How does a small helical protein grip a surface where greasy side chains lie among exposed backbone groups and scattered charges? It has to cover the nonpolar patches without stranding polar atoms away from water. That is the problem posed by our target, a PIN domain-containing protein from Sphingomonadaceae.

The target sequence: MFVLDASVLLALLLGEAGTRQVAAAVRGAEMSIVNLCEVITKLAEGGADPDAVYGIAISYGVRVQAFREAHAIEVARLRPLTKHLGLSLGDRTCLAQGRFSALPILTADARMASADIGLDIRMIR

The starting minibinder, 63 residues long: MSPEMKKLIRLFKKGVTSVFNIMARKGNLEAMKNLVAAHAGLLKELAPDLLEELKAKVKEAEQ

Predicted starting complex, target first:
């Protein structure tokens, strides 16, 4: 069971190389609504219907998680610990979700995998 | 088939078609092929007619 960042779902939805192995890991995986919003926004900028992008994610069995007060506080606390890596608010939201769920994080972003904050963060390669 | 499942299939089909059409409008044949391959398993299960349609469109674009 994993927490996904936006990069993993984008790679799957865009059919990037190596993502077939990822499809099984995505089923039942958690994803913050903030990170899903980033994916929907990115594809919508390319002309995709936002409702339809959401539909693909749900069809793969992604479990969307609400963004709550505790996430906002943790995201803020993570800023000084990750500033040197240039992680966005969305990236730090994914880290917070992984911490609160006590689940490993999947990412396609080496900067995410470099965070030395006591979390299990794995590259999808 | 339940109404929830029908809605899920409709949204899935709409989503895959939408992303495919973006790649097709840009003329990106490799991205179109990769998209069909990446989603082929779920397309075969939920929307096999759409899978065949997208394969045919890729083949036309290869010409």
């Amino acid at each position: 069971m994993f927490v996904l960042d936006a990069s993993v779902l984008l790679a799957l939805l865009l059919g990037e190389a190596g993502t077939r192995q990822v499809a099984a890991a995505v089923r039942g995986a958690e994803m913050s609504i903030v990170n899903l919003c980033e994916v929907i926004t990115k594809l919508a900028e390319g002309g995709a219907d936002p409702d339809a992008v959401y539909g693909i994610a749900i069809s793969y069995g992604v479990r969307v998680q609400a963004f709550r007060e505790a996430h906002a506080i943790e995201v803020a606390r993570l800023r000084p610990l990750t500033k040197h890596l240039g992680l966005s608010l969305g990236d730090r939201t994914c880290l917070a979700q992984g911490r609160f769920s006590a689940l490993p994080i999947l990412t396609a972003d080496a900067r995410m995998a470099s965070a030395d904050i006591g979390l299990d963060i794995r590259m999808i390669r | 088939m339940s109404p929830e499942m029908k809605k899920l299939i409709r949204l899935f089909k709409k989503g895959v078609t939408s992303v495919f059409n973006i790649m097709a409008r840009k003329g990106n044949l490799e991205a179109m092929k990769n998209l069909v391959a990446a989603h082929a398993g779920l397309l075969k299960e939920l929307a096999p007619d759409l899978l065949e349609e997208l394969k045919a469109k890729v083949k036309e674009a290869e010409q």

All structures and outcomes here come from computed predictions, and no affinity has been measured. Each round makes mutations in the binder and compares the result with the parent sequence, the best design so far.

## Round 1: Positions 12, 23 and 38

Consider Phe12Leu, Met23Phe and Ala38Leu together: better binder, worse binder, or equivalent? Worse, by prediction. In the parent sequence, Phe12 rests on target Ile56 and Ser59, while Met23 and Ala38 only graze the target. The variant cannot be placed reliably, so we cannot single out a culprit.

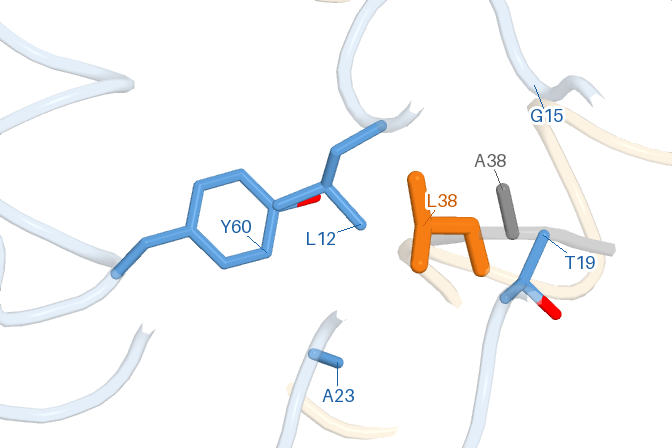
Ala38Leu beside target Leu12, Gly15, Thr19 and Tyr60, with the old side chain gray, the new one orange and target residues blue. The close-ups each come from a single predicted structure, whose polar contacts are dashed; only those that persist from model to model count as bonds in the text.

## Round 2: Position 12

Is it true that Phe12Tyr leaves binding unaffected? No, predicted binding drops. The ring that lies against target Ile56 and Ser59 acquires a hydroxyl, which may be costly to bury, although there is no dependable pose to confirm this.

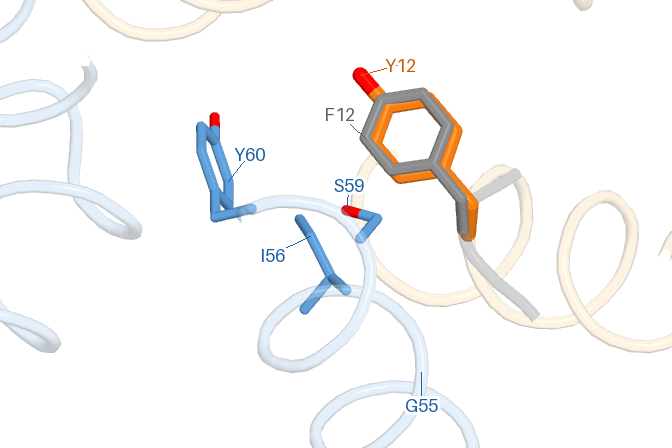
Phe12Tyr beside target Gly55, Ile56, Ser59 and Tyr60.

## Round 3: Position 16

What is the verdict on Val16Met? Highly beneficial, the prediction says. Both residues contact target Ile56, but methionine's longer, flexible chain plausibly fits it better. Elsewhere, binder His39 gains a hydrogen bond to the backbone of target Leu12, and binder Glu45 a salt bridge to target Arg27. Met16 joins the parent sequence.

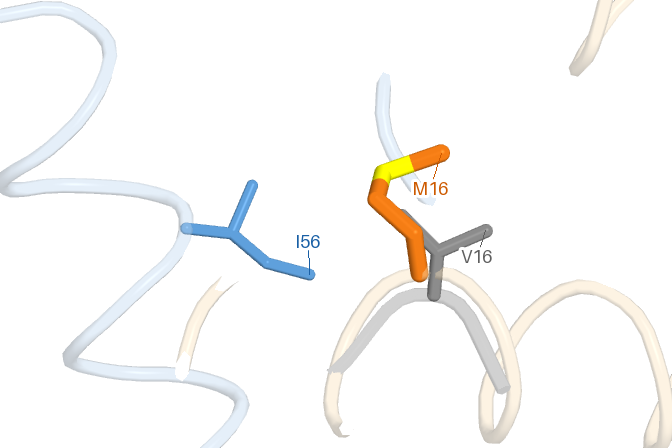
Val16Met beside target Ile56.

## Round 4: Positions 8, 39 and 42

With Leu8Asn, His39Val and Leu42Ile, is binding tightened or loosened? Greatly loosened, by the look of the prediction, and no trustworthy pose emerges. In the parent sequence, Leu8 covers target Gly55 and Ile58, His39 hydrogen-bonds to target Leu12 and Tyr60, and Leu42 lies on target Ser59 and Tyr60. Valine's side chain cannot make those hydrogen bonds, but any of the three mutations could contribute.

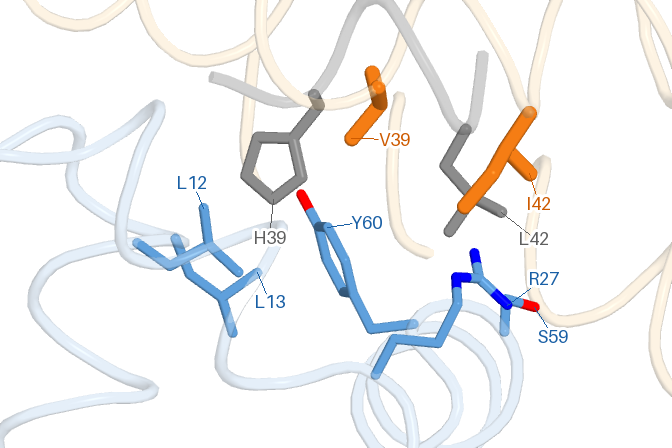
His39Val and Leu42Ile beside target Leu12, Leu13, Arg27, Ser59 and Tyr60.

## Round 5: Position 11

Should Leu11His be avoided? Yes, predicted binding falls sharply. Leucine sits against target Asp51 and Ala52, whereas histidine hardly reaches them. Despite the nearby acid, this spot seems to reward nonpolar packing.

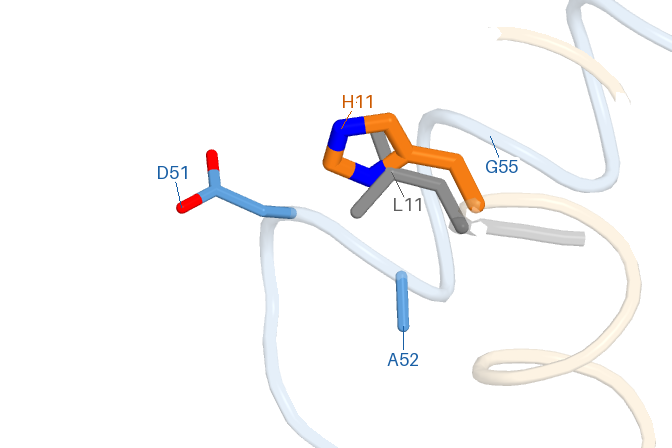
Leu11His beside target Asp51, Ala52 and Gly55.

## Round 6: Position 23

Does Met23Gln make a better, worse or equivalent binder? A better one, as modelled. Glutamine keeps methionine's contact with target Leu14 and adds a hydrogen bond to its backbone, which probably accounts for the gain. Binder Arg25 also picks up a bond to the backbone of target Gly46. We carry Gln23 forward.

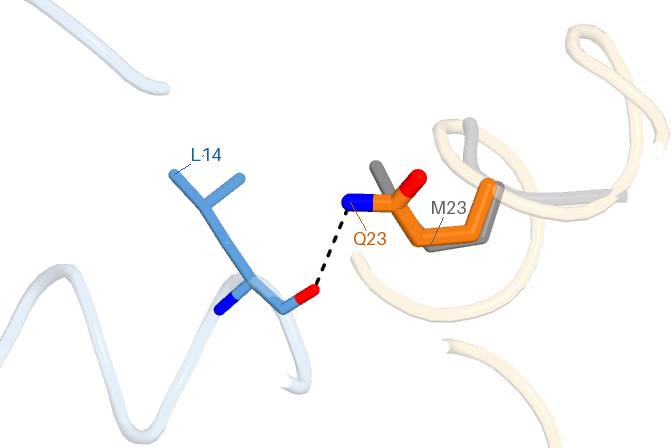
Met23Gln beside target Leu14.

## Round 7: Positions 19, 25 and 31

Would Val19Leu, Arg25Lys and Ala31Gly leave binding as it is? No, it is expected to weaken. Leu19 extends valine's contact with target Ile56 to target Leu13 and Leu43. However, Lys25 loses the bond to target Gly46, and Gly31 the contact with target Gly15. Those losses may outweigh the extra packing, or the larger leucine may itself crowd the interface.

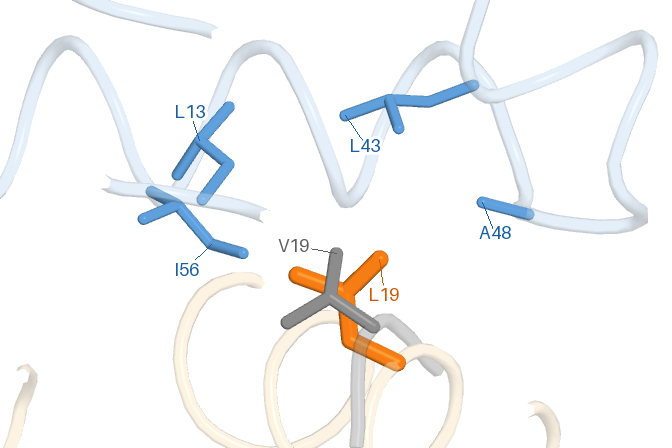
Val19Leu beside target Leu13, Leu43, Ala48 and Ile56.

## Round 8: Position 45

And the verdict on Glu45Gly? Severely detrimental in the prediction. The salt bridge to target Arg27 disappears, and new contacts elsewhere with target Thr19 and Arg20 do not make up for it. Glycine may also destabilize the binder's second helix.

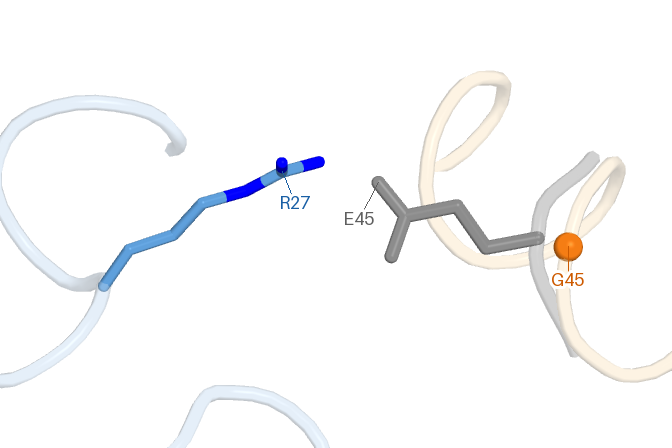
Glu45Gly beside target Arg27.

## Round 9: Position 12

Does Phe12Ile tighten or loosen binding? It loosens predicted binding a great deal. Isoleucine still meets target Ser59 but loses target Ile56, and the binder's contacts with target Ile58 and Arg27 go too. With leucine and tyrosine also appearing in poorer variants, we can infer a preference for a flat, wholly nonpolar ring.

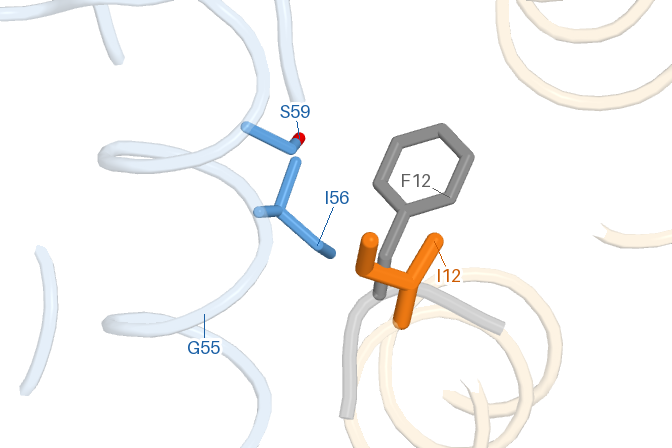
Phe12Ile beside target Gly55, Ile56 and Ser59.

## Round 10: Positions 34, 39 and 45

Should we avoid combining Asn34Tyr, His39Ser and Glu45Tyr? Yes, computed binding drops steeply. The original residues hydrogen-bond to target Gly15, Leu12 and Tyr60 and pair with target Arg27. Losing these polar links is a likely cause, though the variant's placement is too uncertain to tell.

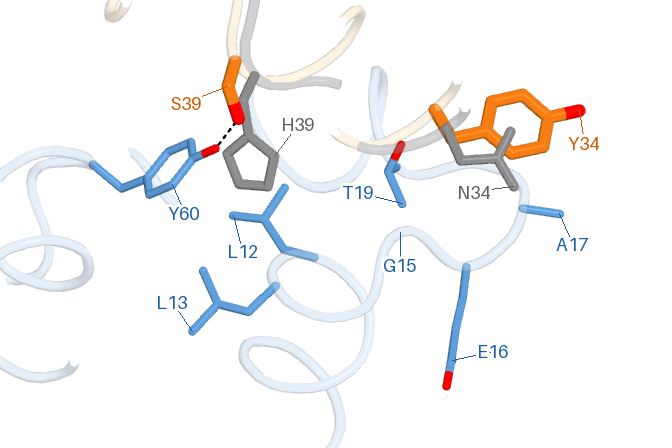
Asn34Tyr and His39Ser beside target Leu12, Leu13, Gly15, Thr19 and Tyr60.

## Round 11: Position 16

Take Met16Phe: better, worse, or equivalent? The predicted binder is worse. Methionine nestles against target Ile56, while phenylalanine only brushes it. A rigid ring presumably adapts less well to that branched surface.

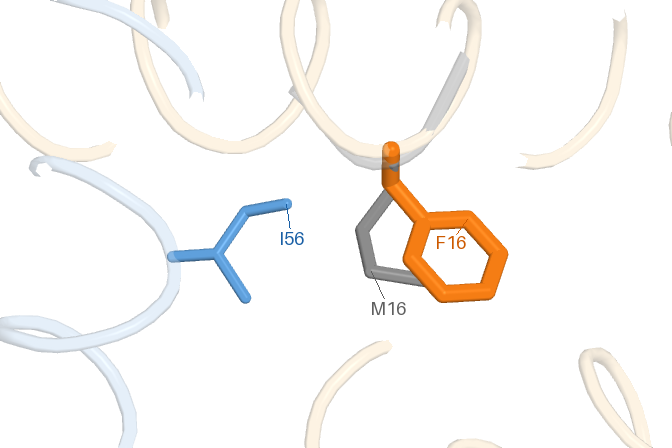
Met16Phe beside target Ile56.

## Round 12: Positions 18, 35 and 38

Is binding indifferent to Ser18Gly, Leu35Ile and Ala38Asn? No, it is predicted to rise. Where alanine made only glancing contact, Asn38 hydrogen-bonds to target Thr19 and the backbone of target Leu12. Gly18 largely gives up target Ala48, and Ile35 keeps target Leu14 but loses target Leu13 and Gly15. The new hydrogen bonds are an appealing explanation, but no variant isolates them. All three mutations enter the parent sequence.

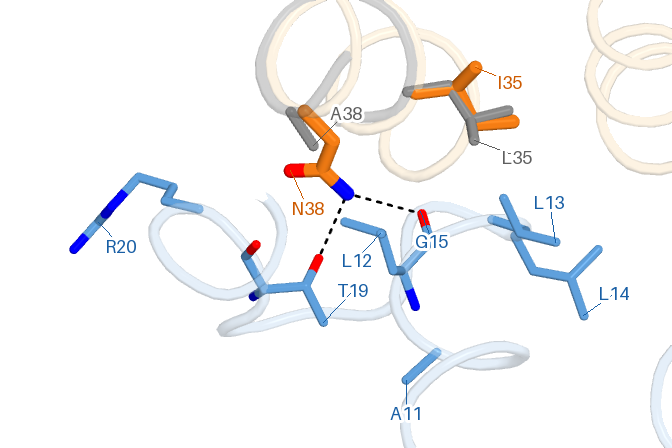
Ala38Asn and Leu35Ile beside target Leu12, Leu13, Leu14, Gly15 and Thr19.

## Round 13: Position 16

How should we judge Met16Leu? Neutral, according to the prediction. Leucine meets target Ile56 as methionine does, suggesting that either supplies more reach than valine without a ring's stiffness. The parent sequence keeps Met16.

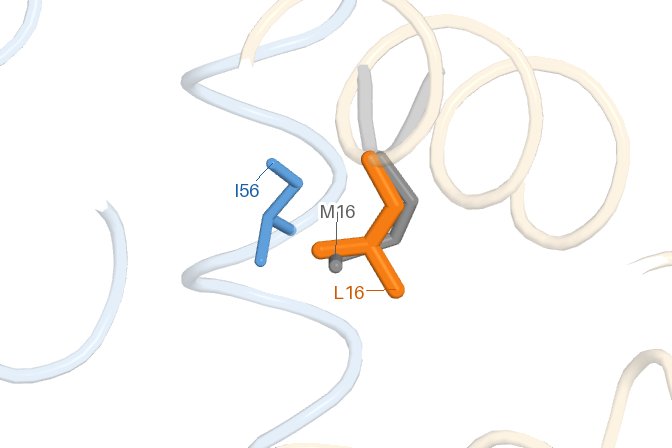
Met16Leu beside target Ile56.

## Round 14: Positions 15, 16 and 41

With Gly15Ile, Met16Tyr and Gly41Tyr, is the grip tighter or looser? Much looser, as computed. Ile15 presses on target Ala48, Ala52, Val53 and Ile56, where glycine made little contact. Tyr16 keeps target Ile56 and bonds to target Tyr60, while Tyr41 finds no lasting partner. Meanwhile, binder Leu8 leaves target Gly55 and Ile58, so the added bulk may be shifting the first helix out of place.

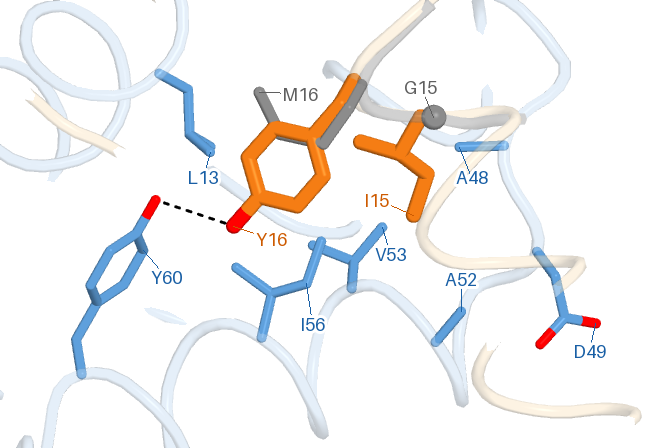
Gly15Ile and Met16Tyr beside target Ala48, Ala52, Val53, Ile56 and Tyr60, with the old binder laid onto the new pose.

## Round 15: Position 51

Is Leu51Tyr one to avoid? Not necessarily, since predicted binding is about the same. This position lies in the binder's third helix, and neither residue engages the target consistently. The parent sequence stays as it is.

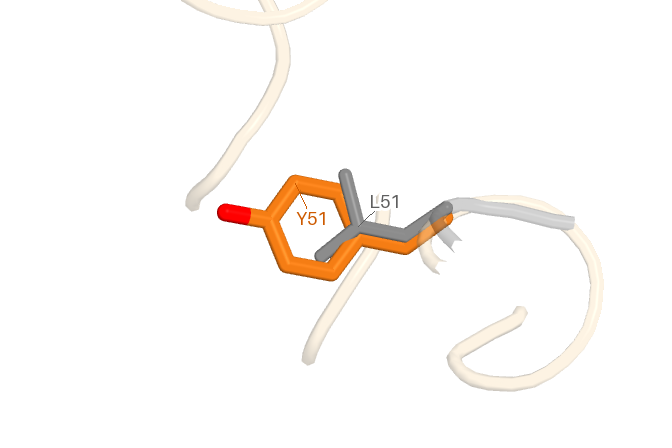
Leu51Tyr, with no target residue near enough to draw.

## Round 16: Positions 34, 38 and 42

Weigh up Asn34Thr, Asn38Gln and Leu42Glu: better, worse, or equivalent? Far worse, by prediction. Thr34 still touches target Gly15 but loses the backbone bond. Gln38 trades the bonds to target Leu12 and Thr19 for one to target Tyr60, and Glu42 abandons leucine's packing on target Ser59 and Tyr60. Mismatched side-chain lengths and a charge at a nonpolar contact could both be responsible.

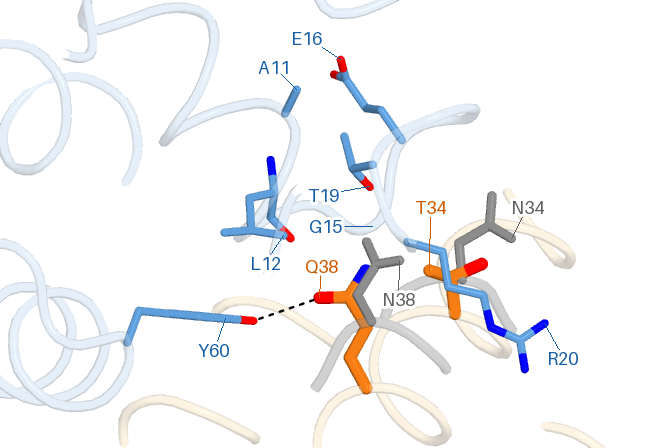
Asn38Gln and Asn34Thr beside target Leu12, Gly15, Thr19 and Tyr60.

## What does this target want?

The best design is the one from round 12, carrying Val16Met, Ser18Gly, Met23Gln, Leu35Ile and Ala38Asn. It is predicted to bind far better than the start, with a confidently modelled interface.

Its sequence: MSPEMKKLIRLFKKGMTGVFNIQARKGNLEAMKNIVANHAGLLKELAPDLLEELKAKVKEAEQ

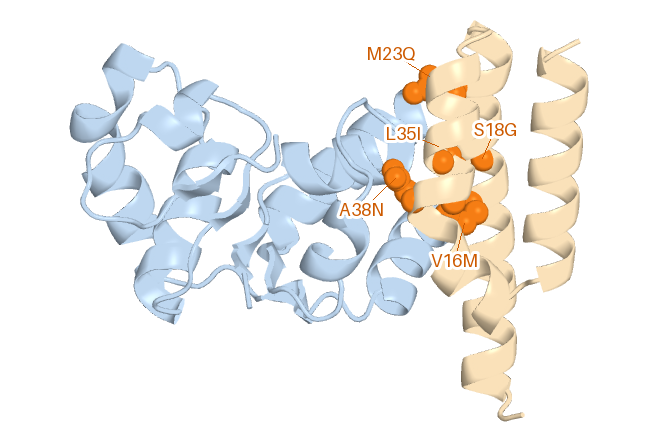
The whole complex, with the target pale blue, the binder pale orange and side chains that differ from the start as orange spheres.

Along the binder's first helix, the predictions favor a nonpolar face against the target helix bearing Ile56: leucines at 8 and 11, phenylalanine at 12, and methionine or leucine at 16. Binder Val19, Ile22 and Ile35 gather around target Leu14, and binder Leu42 covers target Ser59 and Tyr60.

They also favor polar side chains that reach the target's backbone, as binder Gln23, Arg25, Asn34, Asn38 and His39 do, and a glutamate at binder position 45 opposite target Arg27. Single mutations support the preferences at 11, 12, 16, 23 and 45, while the rest depend on grouped mutations or modelled contacts.

What do the predictions discourage in the binder? Histidine at 11, tyrosine or isoleucine at 12, valine or a ring at 16, and glycine at 45. More tentatively, they argue against bulk at 15 and charge at 42.